# Editing an antibody Fv against a bacterial helix-turn-helix domain protein

The target is a bacterial helix-turn-helix domain protein: MTAADDHLNALFKALGDSTRRRIIDELSRRSRQSLFEIHTRVLQEYGVDLTRQAFSRHLSALEAAGVLVVEWQGTTKLHSLNTKPLVELRSGWLSKFGENE

The starting Fv, numbered sequentially along its heavy (H:) and light (L:) chains: VH: EVQLVQSGAEVKKPGASVKVSCKASGYAFLYLDMHWVRQAPGQGLEWIGGIYPYNGETKYRQKFQGRVTMTADTSTSTVYMELSSLRSEDTAVYYCARDDFGDSDDDIIAGMAVWGQGTLVTVSS VL: DVQVTQSPSSLSASVGDRVTITCRSSQSLVDSDGYNYLSWYLHKPGKAPQLLIYEASNRASGVPDRFSGSGSGTDFTLTISSLQPEDFATYYCMQNYYSPYTFGQGTKVEIK

Structure prediction before any mutation:
């Protein structure tokens, strides 16, 4: 059962970073964004002043965790939120912790 | 092969401007940042600023803000750095250098592995 | 701006010596995944700088095994295990976690 555990572990690791959660928030408002658009809006909204290099790694981590849908428009990589793993976590393992309330 | 080829040496008087070019080849120009770094005689390396060619976004070190302008010409895969109000202390070798991060599908962090050959700018009266 | 400070400013060494240079950052350069945004460069007069180490510890393509990087967060080290004649140069660390990019002041490695 290592593949399912590996996927869940990657998801929790990805969510365990405040910049990555801010990226998720931004993508929940606007789909189909380039790295530049996400970086600019996250800086403006939350004051995150990382280099493009550091910010790019956050997008890669979210993509690897299955939290992004990626689409190419020409040579531009566009990112949208993939809510499926988040919905599955909410309706799966997490759901039992609020059932009696 | 990846190459950065810079324009030739310049001699300028104080108060003038200089524009140095850096022509890129062998990679997807739009999606990797280009940086400018200089070294004055007897001094260390000094980051001047960078440009993201896709949208022309620039970042400059504060001491150059207001005197430096970086631009990119996507049709020729060339970045430019223009430095105005030149002073004798601006005498230096100016380098362009490519950063390996951007909107490309290349996630590898390699720092500035590719450098131009350098352009000597001399400011003297 | 993040300050990065190298030590020593210069050193004298002989061919075959082990050389250690340190770089200290005014702010942590490690992210929540354990990646360090610090690189090391070699620079000789008349030549372009050469990337030696990226992400604190990874050798760049073509860099000999005698060069190694270590450290995390605020304290970083470049080690040359057995100095060769071509290694007499000035060495720089650079951080690229925060804007703007900043270089250390350099460490000149001279022949004894």
């Amino acid at each position: 059962m290592t593949a399912a555990d590996d996927h869940l572990n990657a998801l929790f690791k990805a969510l365990g970073d405040s910049t990555r959660r801010r990226i998720i928030d931004e993508l929940s408002r606007r789909s189909r964004q380039s790295l530049f658009e996400i970086h600019t809006r996250v800086l403006q909204e939350y004051g995150v002043d990382l280099t493009r290099q550091a910010f790019s790694r956050h997008l890669s981590a979210l993509e690897a965790a299955g939290v992004l849908v990626v689409e190419w428009q020409g040579t531009t990589k566009l990112h949208s939120l993939n809510t499926k793993p988040l919905v599955e976590l909410r309706s799966g393992w997490l759901s039992k912790f609020g059932e009696n309330e | 092969e990846v190459q950065l080829v810079q324009s030739g040496a310049e001699v300028k008087k104080p108060g003038a401007s200089v524009k140095v070019s850096c022509k890129a080849s062998g990679y997807a120009f739009l999606y990797l940042d280009m940086h400018w770094v200089r070294q004055a005689p007897g001094q260390g390396l000094e980051w001047i600023g960078g440009i993201y060619p896709y949208n022309g976004e620039t970042k400059y070190r504060q001491k150059f803000q207001g005197r430096v302008t970086m631009t990119a010409d996507t049709s020729t895969s060339t970045v430019y750095m223009e430095l105005s109000s030149l002073r004798s202390e601006d005498t230096a070798v100016y380098y362009c250098a490519r950063d390996d991060f951007g909107d490309s599908d290349d996630d590898i962090i390699a720092g500035m592995a590719v450098w131009g050959q350098g352009t000597l700018v001399t400011v003297s009266s | 701006d993040v300050q990065v400070t190298q030590s020593p400013s210069s050193l004298s060494a002989s061919v075959g010596d082990r050389v250690t240079i340190t770089c200290r950052s005014s702010q942590s350069l490690v992210d929540s995944d354990g990646y360090n945004y610090l690189s090391w460069y070699l620079h000789k007069p008349g030549k372009a700088p050469q990337l030696l180490i990226y992400e604190a510890s990874n050798r760049a393509s073509g860099v000999p095994d005698r060069f190694s990087g270590s450290g995390s967060g605020t304290d970083f080290t470049l080690t040359i295990s057995s100095l060769q004649p071509e290694d007499f140069a000035t060495y720089y660390c650079m951080q690229n976690y925060y804007s703007p990019y900043t270089f250390g002041q350099g460490t000149k490695v001279e022949i004894k």

All structures and binding effects described here are computed, and none has been measured.

## Step 1: H:Tyr52Phe + L:Asn96Asp

H:Tyr52 lies against target Arg52, while L:Asn96 hydrogen-bonds to target Gln53 and, through its backbone, Thr51. The pair ranks worse than the starting design, which remains the baseline. The phenylalanine touches target Phe36 as well as Arg52, but the aspartate loses the Gln53 bond. That loss may be the cost, though neither edit is tested alone.

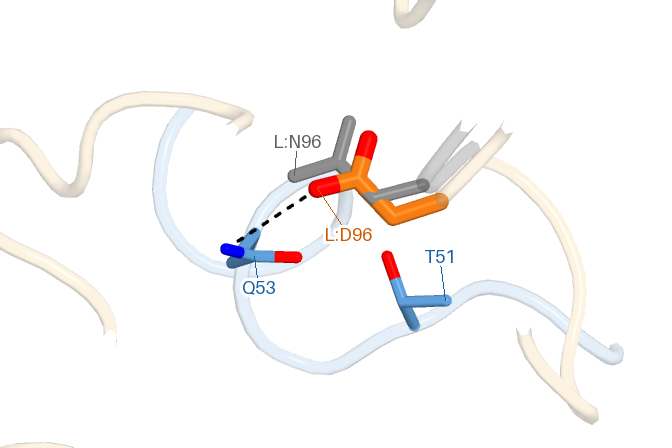
L:Asn96Asp beside target Thr51 and Gln53, with the old side chain gray, the new one orange and target residues blue. Throughout, dashed lines are the polar contacts of just the one model drawn; only those that persist from model to model count as bonds in the text.

## Step 2: H:Asp105Gly + L:Asp33Glu

H:Asp105 touches target Trp72, and L:Asp33 forms a salt bridge with target Arg20. The calculation disfavors the combination. Glutamate keeps the bridge, whereas glycine gives up Trp72. The lost contact or a looser CDR-H3 could be responsible, as could the longer acid.

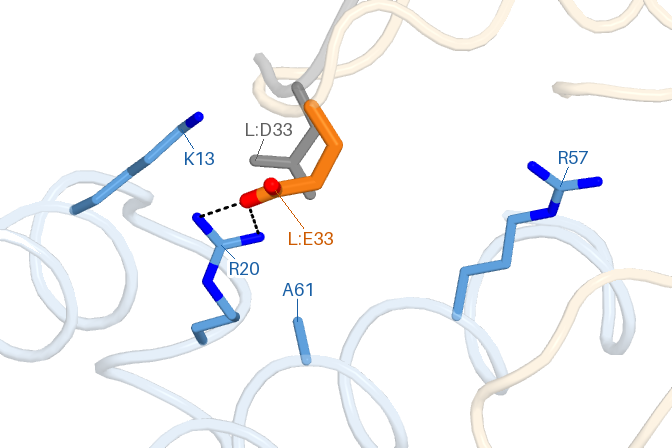
L:Asp33Glu with target Lys13, Arg20, Arg57 and Ala61.

## Step 3: L:Tyr37Phe

L:Tyr37 rests on target Ala54 and Arg57 and hydrogen-bonds to the arginine. The ranking hardly moves, so the baseline keeps tyrosine. Phenylalanine loses the bond but retains the packing and adds target Gln53, suggesting that the hydroxyl is dispensable.

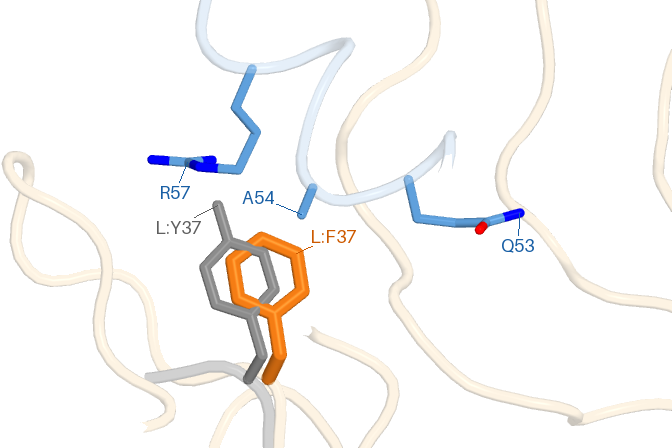
L:Tyr37Phe with target Gln53, Ala54 and Arg57.

## Step 4: L:Ser32Lys

In CDR-L1, L:Ser32 sits against target Asp17 and hydrogen-bonds to it. Lysine is predicted to diminish binding sharply. No reliable pose emerges, so contacts cannot explain the result, but a long cation may fit poorly so near target Arg20.

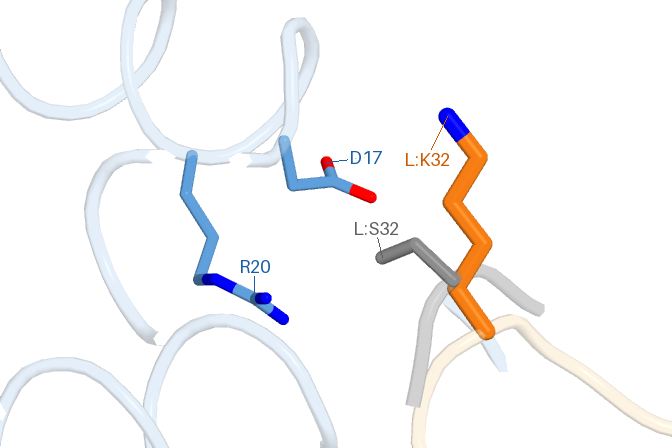
L:Ser32Lys with target Asp17 and Arg20.

## Step 5: L:Asp31Lys

L:Asp31 makes a salt bridge with target Arg57. Reversing its charge is strongly disfavored by the calculation. The binder's placement is again uncertain, which leaves repulsion from Arg57 as a plausible guess.

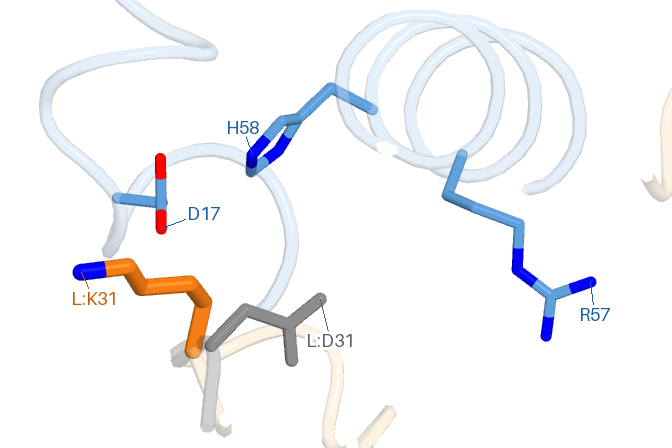
L:Asp31Lys with target Asp17, Arg57 and His58.

## Step 6: H:Tyr31Asp

H:Tyr31, in CDR-H1, leans on target Thr75 and hydrogen-bonds to it. The modelled interface improves, and this design becomes the baseline. The aspartate has no lasting target contact. Instead, H:Tyr54 moves from target Thr76 to Thr75, packing there and bonding to its backbone. H:Asp33 gains a hydrogen bond to target Gln53, while H:Asn55 leaves target Phe36. The benefit seems indirect, perhaps because removing the ring lets its neighbors settle.

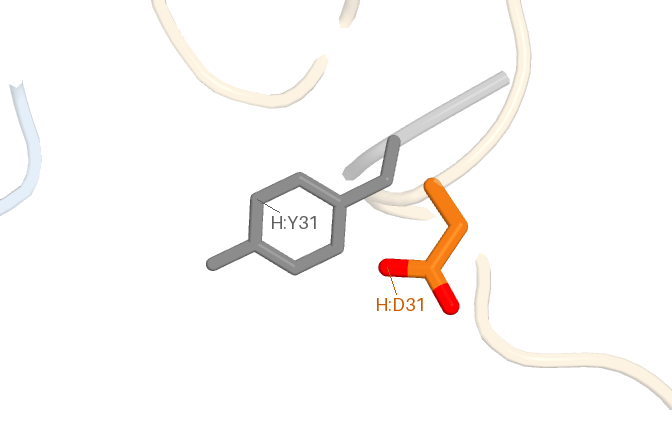
H:Tyr31Asp, with the old binder laid onto the new pose and no target residue close enough to draw.

## Step 7: L:Tyr35Asp + L:Tyr98Asn

These tyrosines cover target Arg57 and Leu50, respectively. Replacing both ranks far worse. L:Asp35 and L:Glu55 now form salt bridges with Arg57 as L:Asp31 lets go, and L:Asn98 trades the Leu50 contact for a bond to the backbone of target Asp49. Uncovering the leucine and crowding acids together may both contribute.

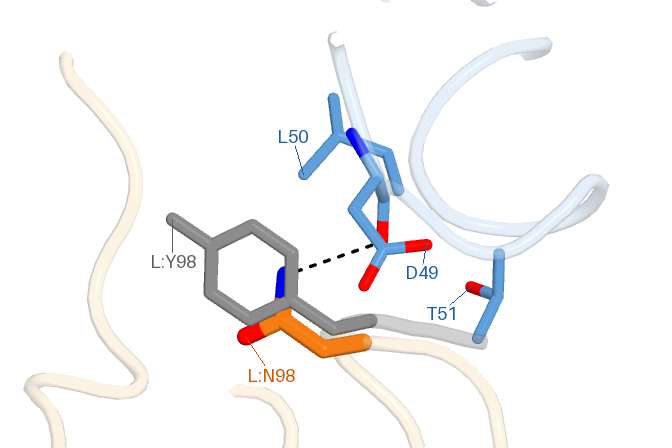
L:Tyr98Asn with target Asp49, Leu50 and Thr51.

## Step 8: H:Ile109Leu

H:Ile109, in CDR-H3, only grazes target Gln53. Predicted binding is essentially unchanged, and isoleucine stays. Leucine settles against target Gln53 and Arg57, but extra hydrocarbon on these polar side chains apparently earns little.

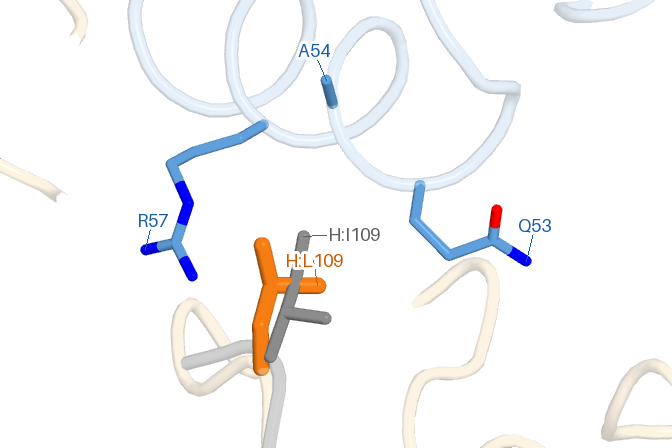
H:Ile109Leu with target Gln53, Ala54 and Arg57.

## Step 9: H:Tyr52Asp

The H:Tyr52 ring, in CDR-H2, lies along target Arg52. Aspartate ranks about level with the baseline and is not kept. It stays against Arg52 and adds a salt bridge, while H:Tyr54 loses its bond to the target Thr75 backbone. The new charge pair may simply offset that loss and the cost of desolvating an acid.

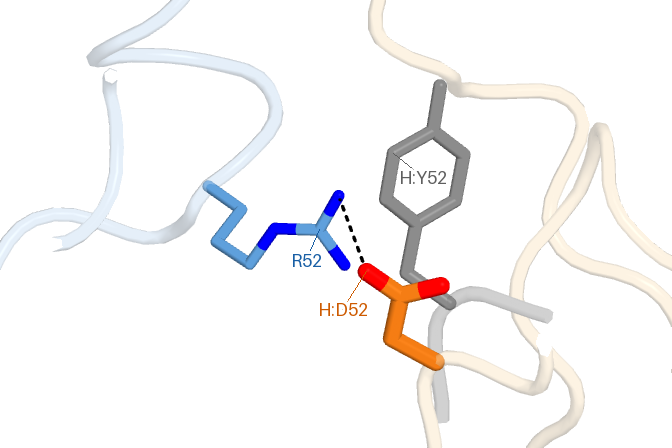
H:Tyr52Asp beside target Arg52.

## Step 10: L:Tyr35Asn

L:Tyr35, in CDR-L1, presses against target Arg57. The edit is predicted to stabilize the complex and joins the baseline. Asparagine still touches Arg57, whose salt bridge passes from L:Asp31 to L:Glu55. A small neutral neighbor may suit that arrangement, but the same switch occurs in steps 7 and 9 without a gain, so it is not a full explanation.

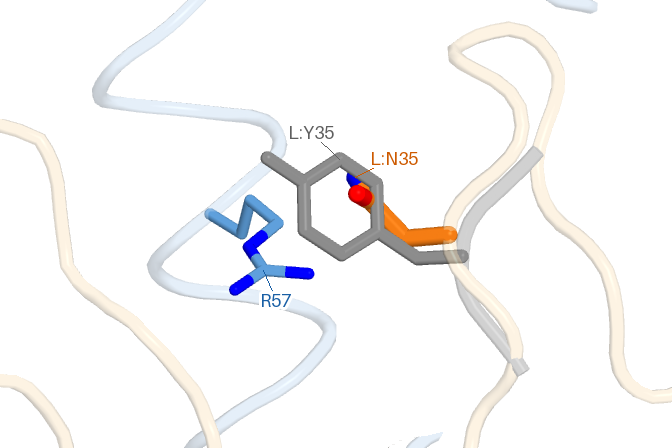
L:Tyr35Asn beside target Arg57.

## Step 11: L:Asn35Glu

The newly installed L:Asn35 flanks target Arg57. With glutamate there, the modelled interface deteriorates, and asparagine stays. A salt bridge to Arg57 does form. Since L:Glu55 already pairs with that arginine, another acid here probably costs more in repulsion and desolvation than it returns.

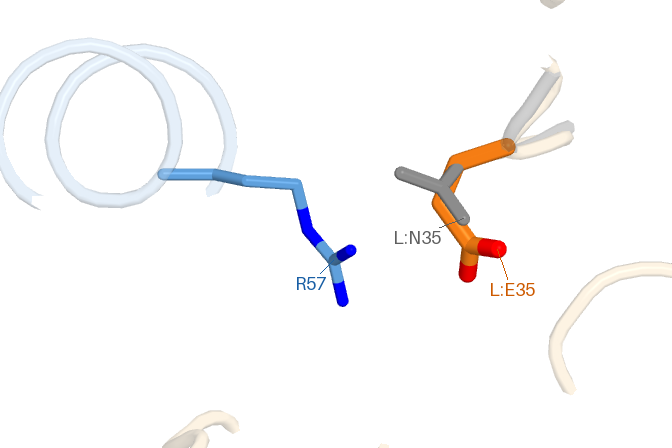
L:Asn35Glu beside target Arg57.

## Step 12: H:Asp33Asn + H:Ile108Ala

H:Asp33 forms a salt bridge with target Arg52 and a hydrogen bond with Gln53, while H:Ile108 just brushes target Arg57. Together the edits are predicted to destabilize the complex severely. Asparagine loses the bridge and the bond, and alanine makes only glancing contact. The missing charge is the likelier cause, although the pairing prevents a firm assignment.

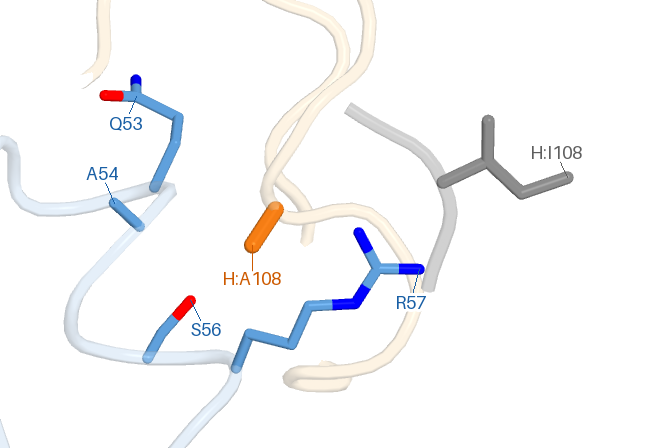
H:Ile108Ala with target Gln53, Ala54, Ser56 and Arg57, the old binder laid onto the new pose.

## Step 13: H:Phe101Leu + L:Glu55Gln

H:Phe101 has no persistent target contact in this baseline, whereas L:Glu55 pairs with target Arg57. This variant ranks worse and is dropped. Leucine reaches target Arg52, but glutamine scarcely meets Arg57, and hydrogen bonds from other binder residues to target Arg57 and Gln53 disappear. Neutralizing the acid may unsettle this polar network, though the leucine could share the blame.

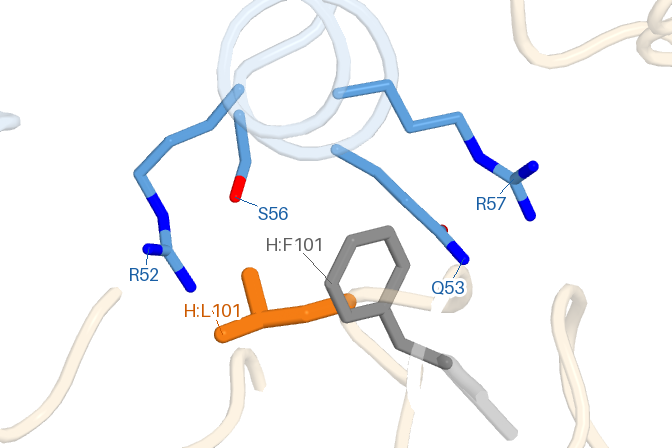
H:Phe101Leu with target Arg52, Gln53, Ser56 and Arg57.

## Step 14: H:Ile108Asp + H:Gly111Pro

Both positions lie in CDR-H3, where H:Ile108 skims target Arg57 and H:Gly111 has no regular target partner. The calculation favors the pair, making it the baseline. H:Asp108 forms a salt bridge with Arg57, and the proline stays off the target. Target Gln53 exchanges H:Asp33 and H:Asp99 for L:Tyr37 and L:Asn96. A well-placed charge, a stiffer loop or both could account for the gain.

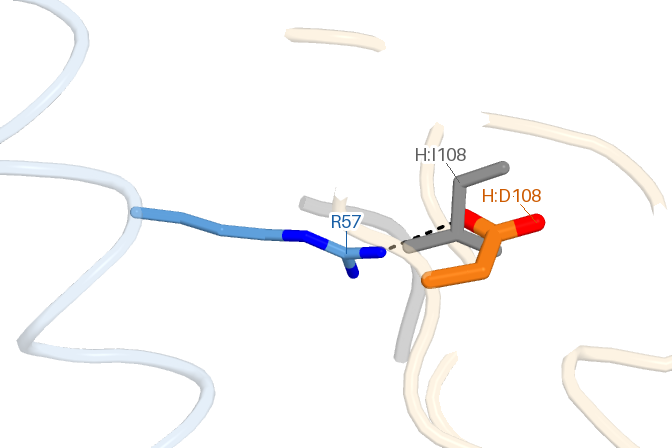
H:Ile108Asp beside target Arg57.

## Step 15: L:Tyr37Ala

L:Tyr37 now spans target Gln53, Ala54 and Arg57, hydrogen-bonding to the last. Truncating it is predicted to diminish binding greatly, so tyrosine stays. Alanine holds none of these contacts. Given that phenylalanine is tolerated in step 3, the ring's packing appears to be what matters.

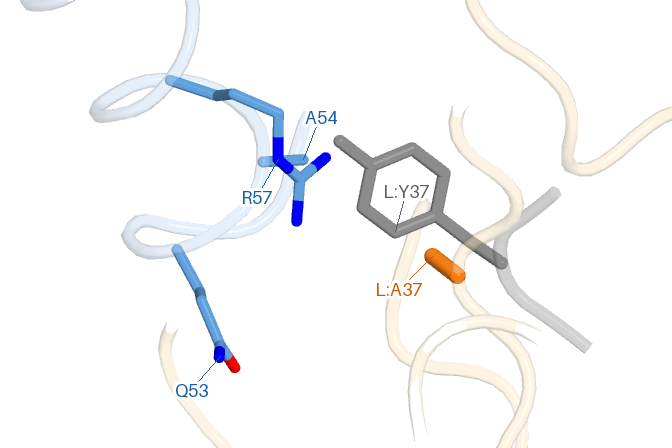
L:Tyr37Ala with target Gln53, Ala54 and Arg57.

## Step 16: L:Asn35Tyr + L:Tyr97Leu

L:Asn35 touches target Arg57, while L:Tyr97 covers target Leu50 and Ala54 and bonds backbone to backbone with Thr51. The calculation shows no clear preference, and the baseline stands. The restored tyrosine contacts Arg57, and leucine keeps Leu50 and the backbone bond but loses Ala54. Leucine might offset a penalty for undoing step 10, or that penalty may have faded since CDR-H3 changed.

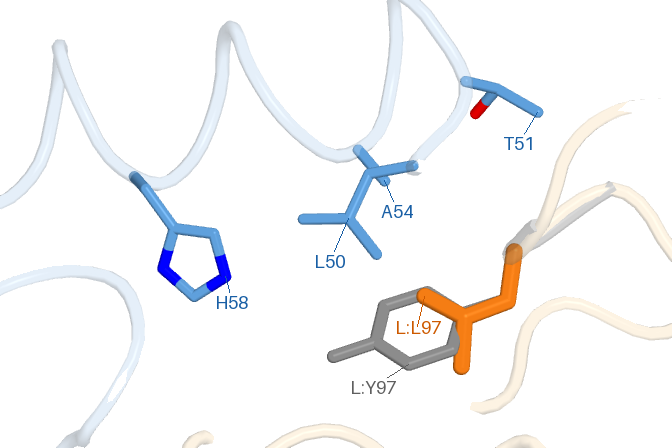
L:Tyr97Leu with target Leu50, Thr51, Ala54 and His58.

## The final design

The best design comes from step 14 and ranks far better than the start, with a confidently predicted interface. It carries H:Tyr31Asp + H:Ile108Asp + H:Gly111Pro + L:Tyr35Asn.

Its sequence: VH: EVQLVQSGAEVKKPGASVKVSCKASGYAFLDLDMHWVRQAPGQGLEWIGGIYPYNGETKYRQKFQGRVTMTADTSTSTVYMELSSLRSEDTAVYYCARDDFGDSDDDDIAPMAVWGQGTLVTVSS VL: DVQVTQSPSSLSASVGDRVTITCRSSQSLVDSDGNNYLSWYLHKPGKAPQLLIYEASNRASGVPDRFSGSGSGTDFTLTISSLQPEDFATYYCMQNYYSPYTFGQGTKVEIK

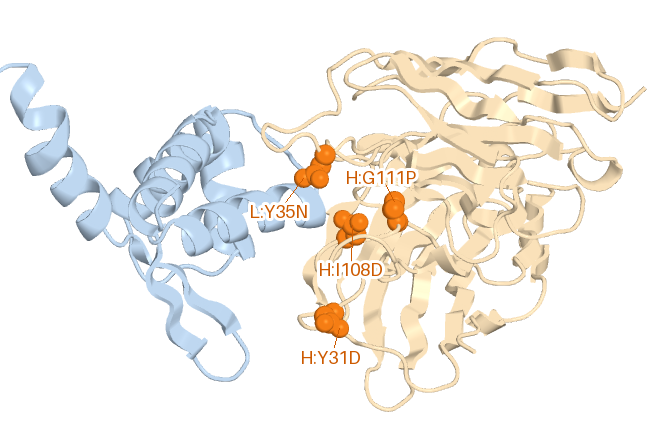
The whole final complex, with the target pale blue, the binder pale orange and side chains that differ from the start as orange spheres.

## What this target wants from a binder

The predictions favor acids facing the target's arginines: H:Asp33 at Arg52, L:Asp33 at Arg20, and H:Asp108 and L:Glu55 at Arg57. Placement matters, since neutral L:Asn35 is preferred to a glutamate that also reaches Arg57.

They also favor an aromatic ring at L:37, over target Gln53, Ala54 and Arg57. CDR-L3 runs along target Asp49 to Thr51 through backbone hydrogen bonds, with bulky side chains at L:97 and L:98 covering Leu50. H:Tyr54 holds target Thr75 once aspartate replaces the ring at H:31, and H:52 accepts either tyrosine or aspartate against target Arg52.

The calculations argue most clearly against lysine at L:31 or L:32, where aspartate and a small hydrogen-bonding serine are preferred, and against stripping the ring from L:37. Neutralizing H:Asp33 or L:Glu55 and shrinking L:Tyr98 also look unfavorable, though that evidence comes only from paired edits.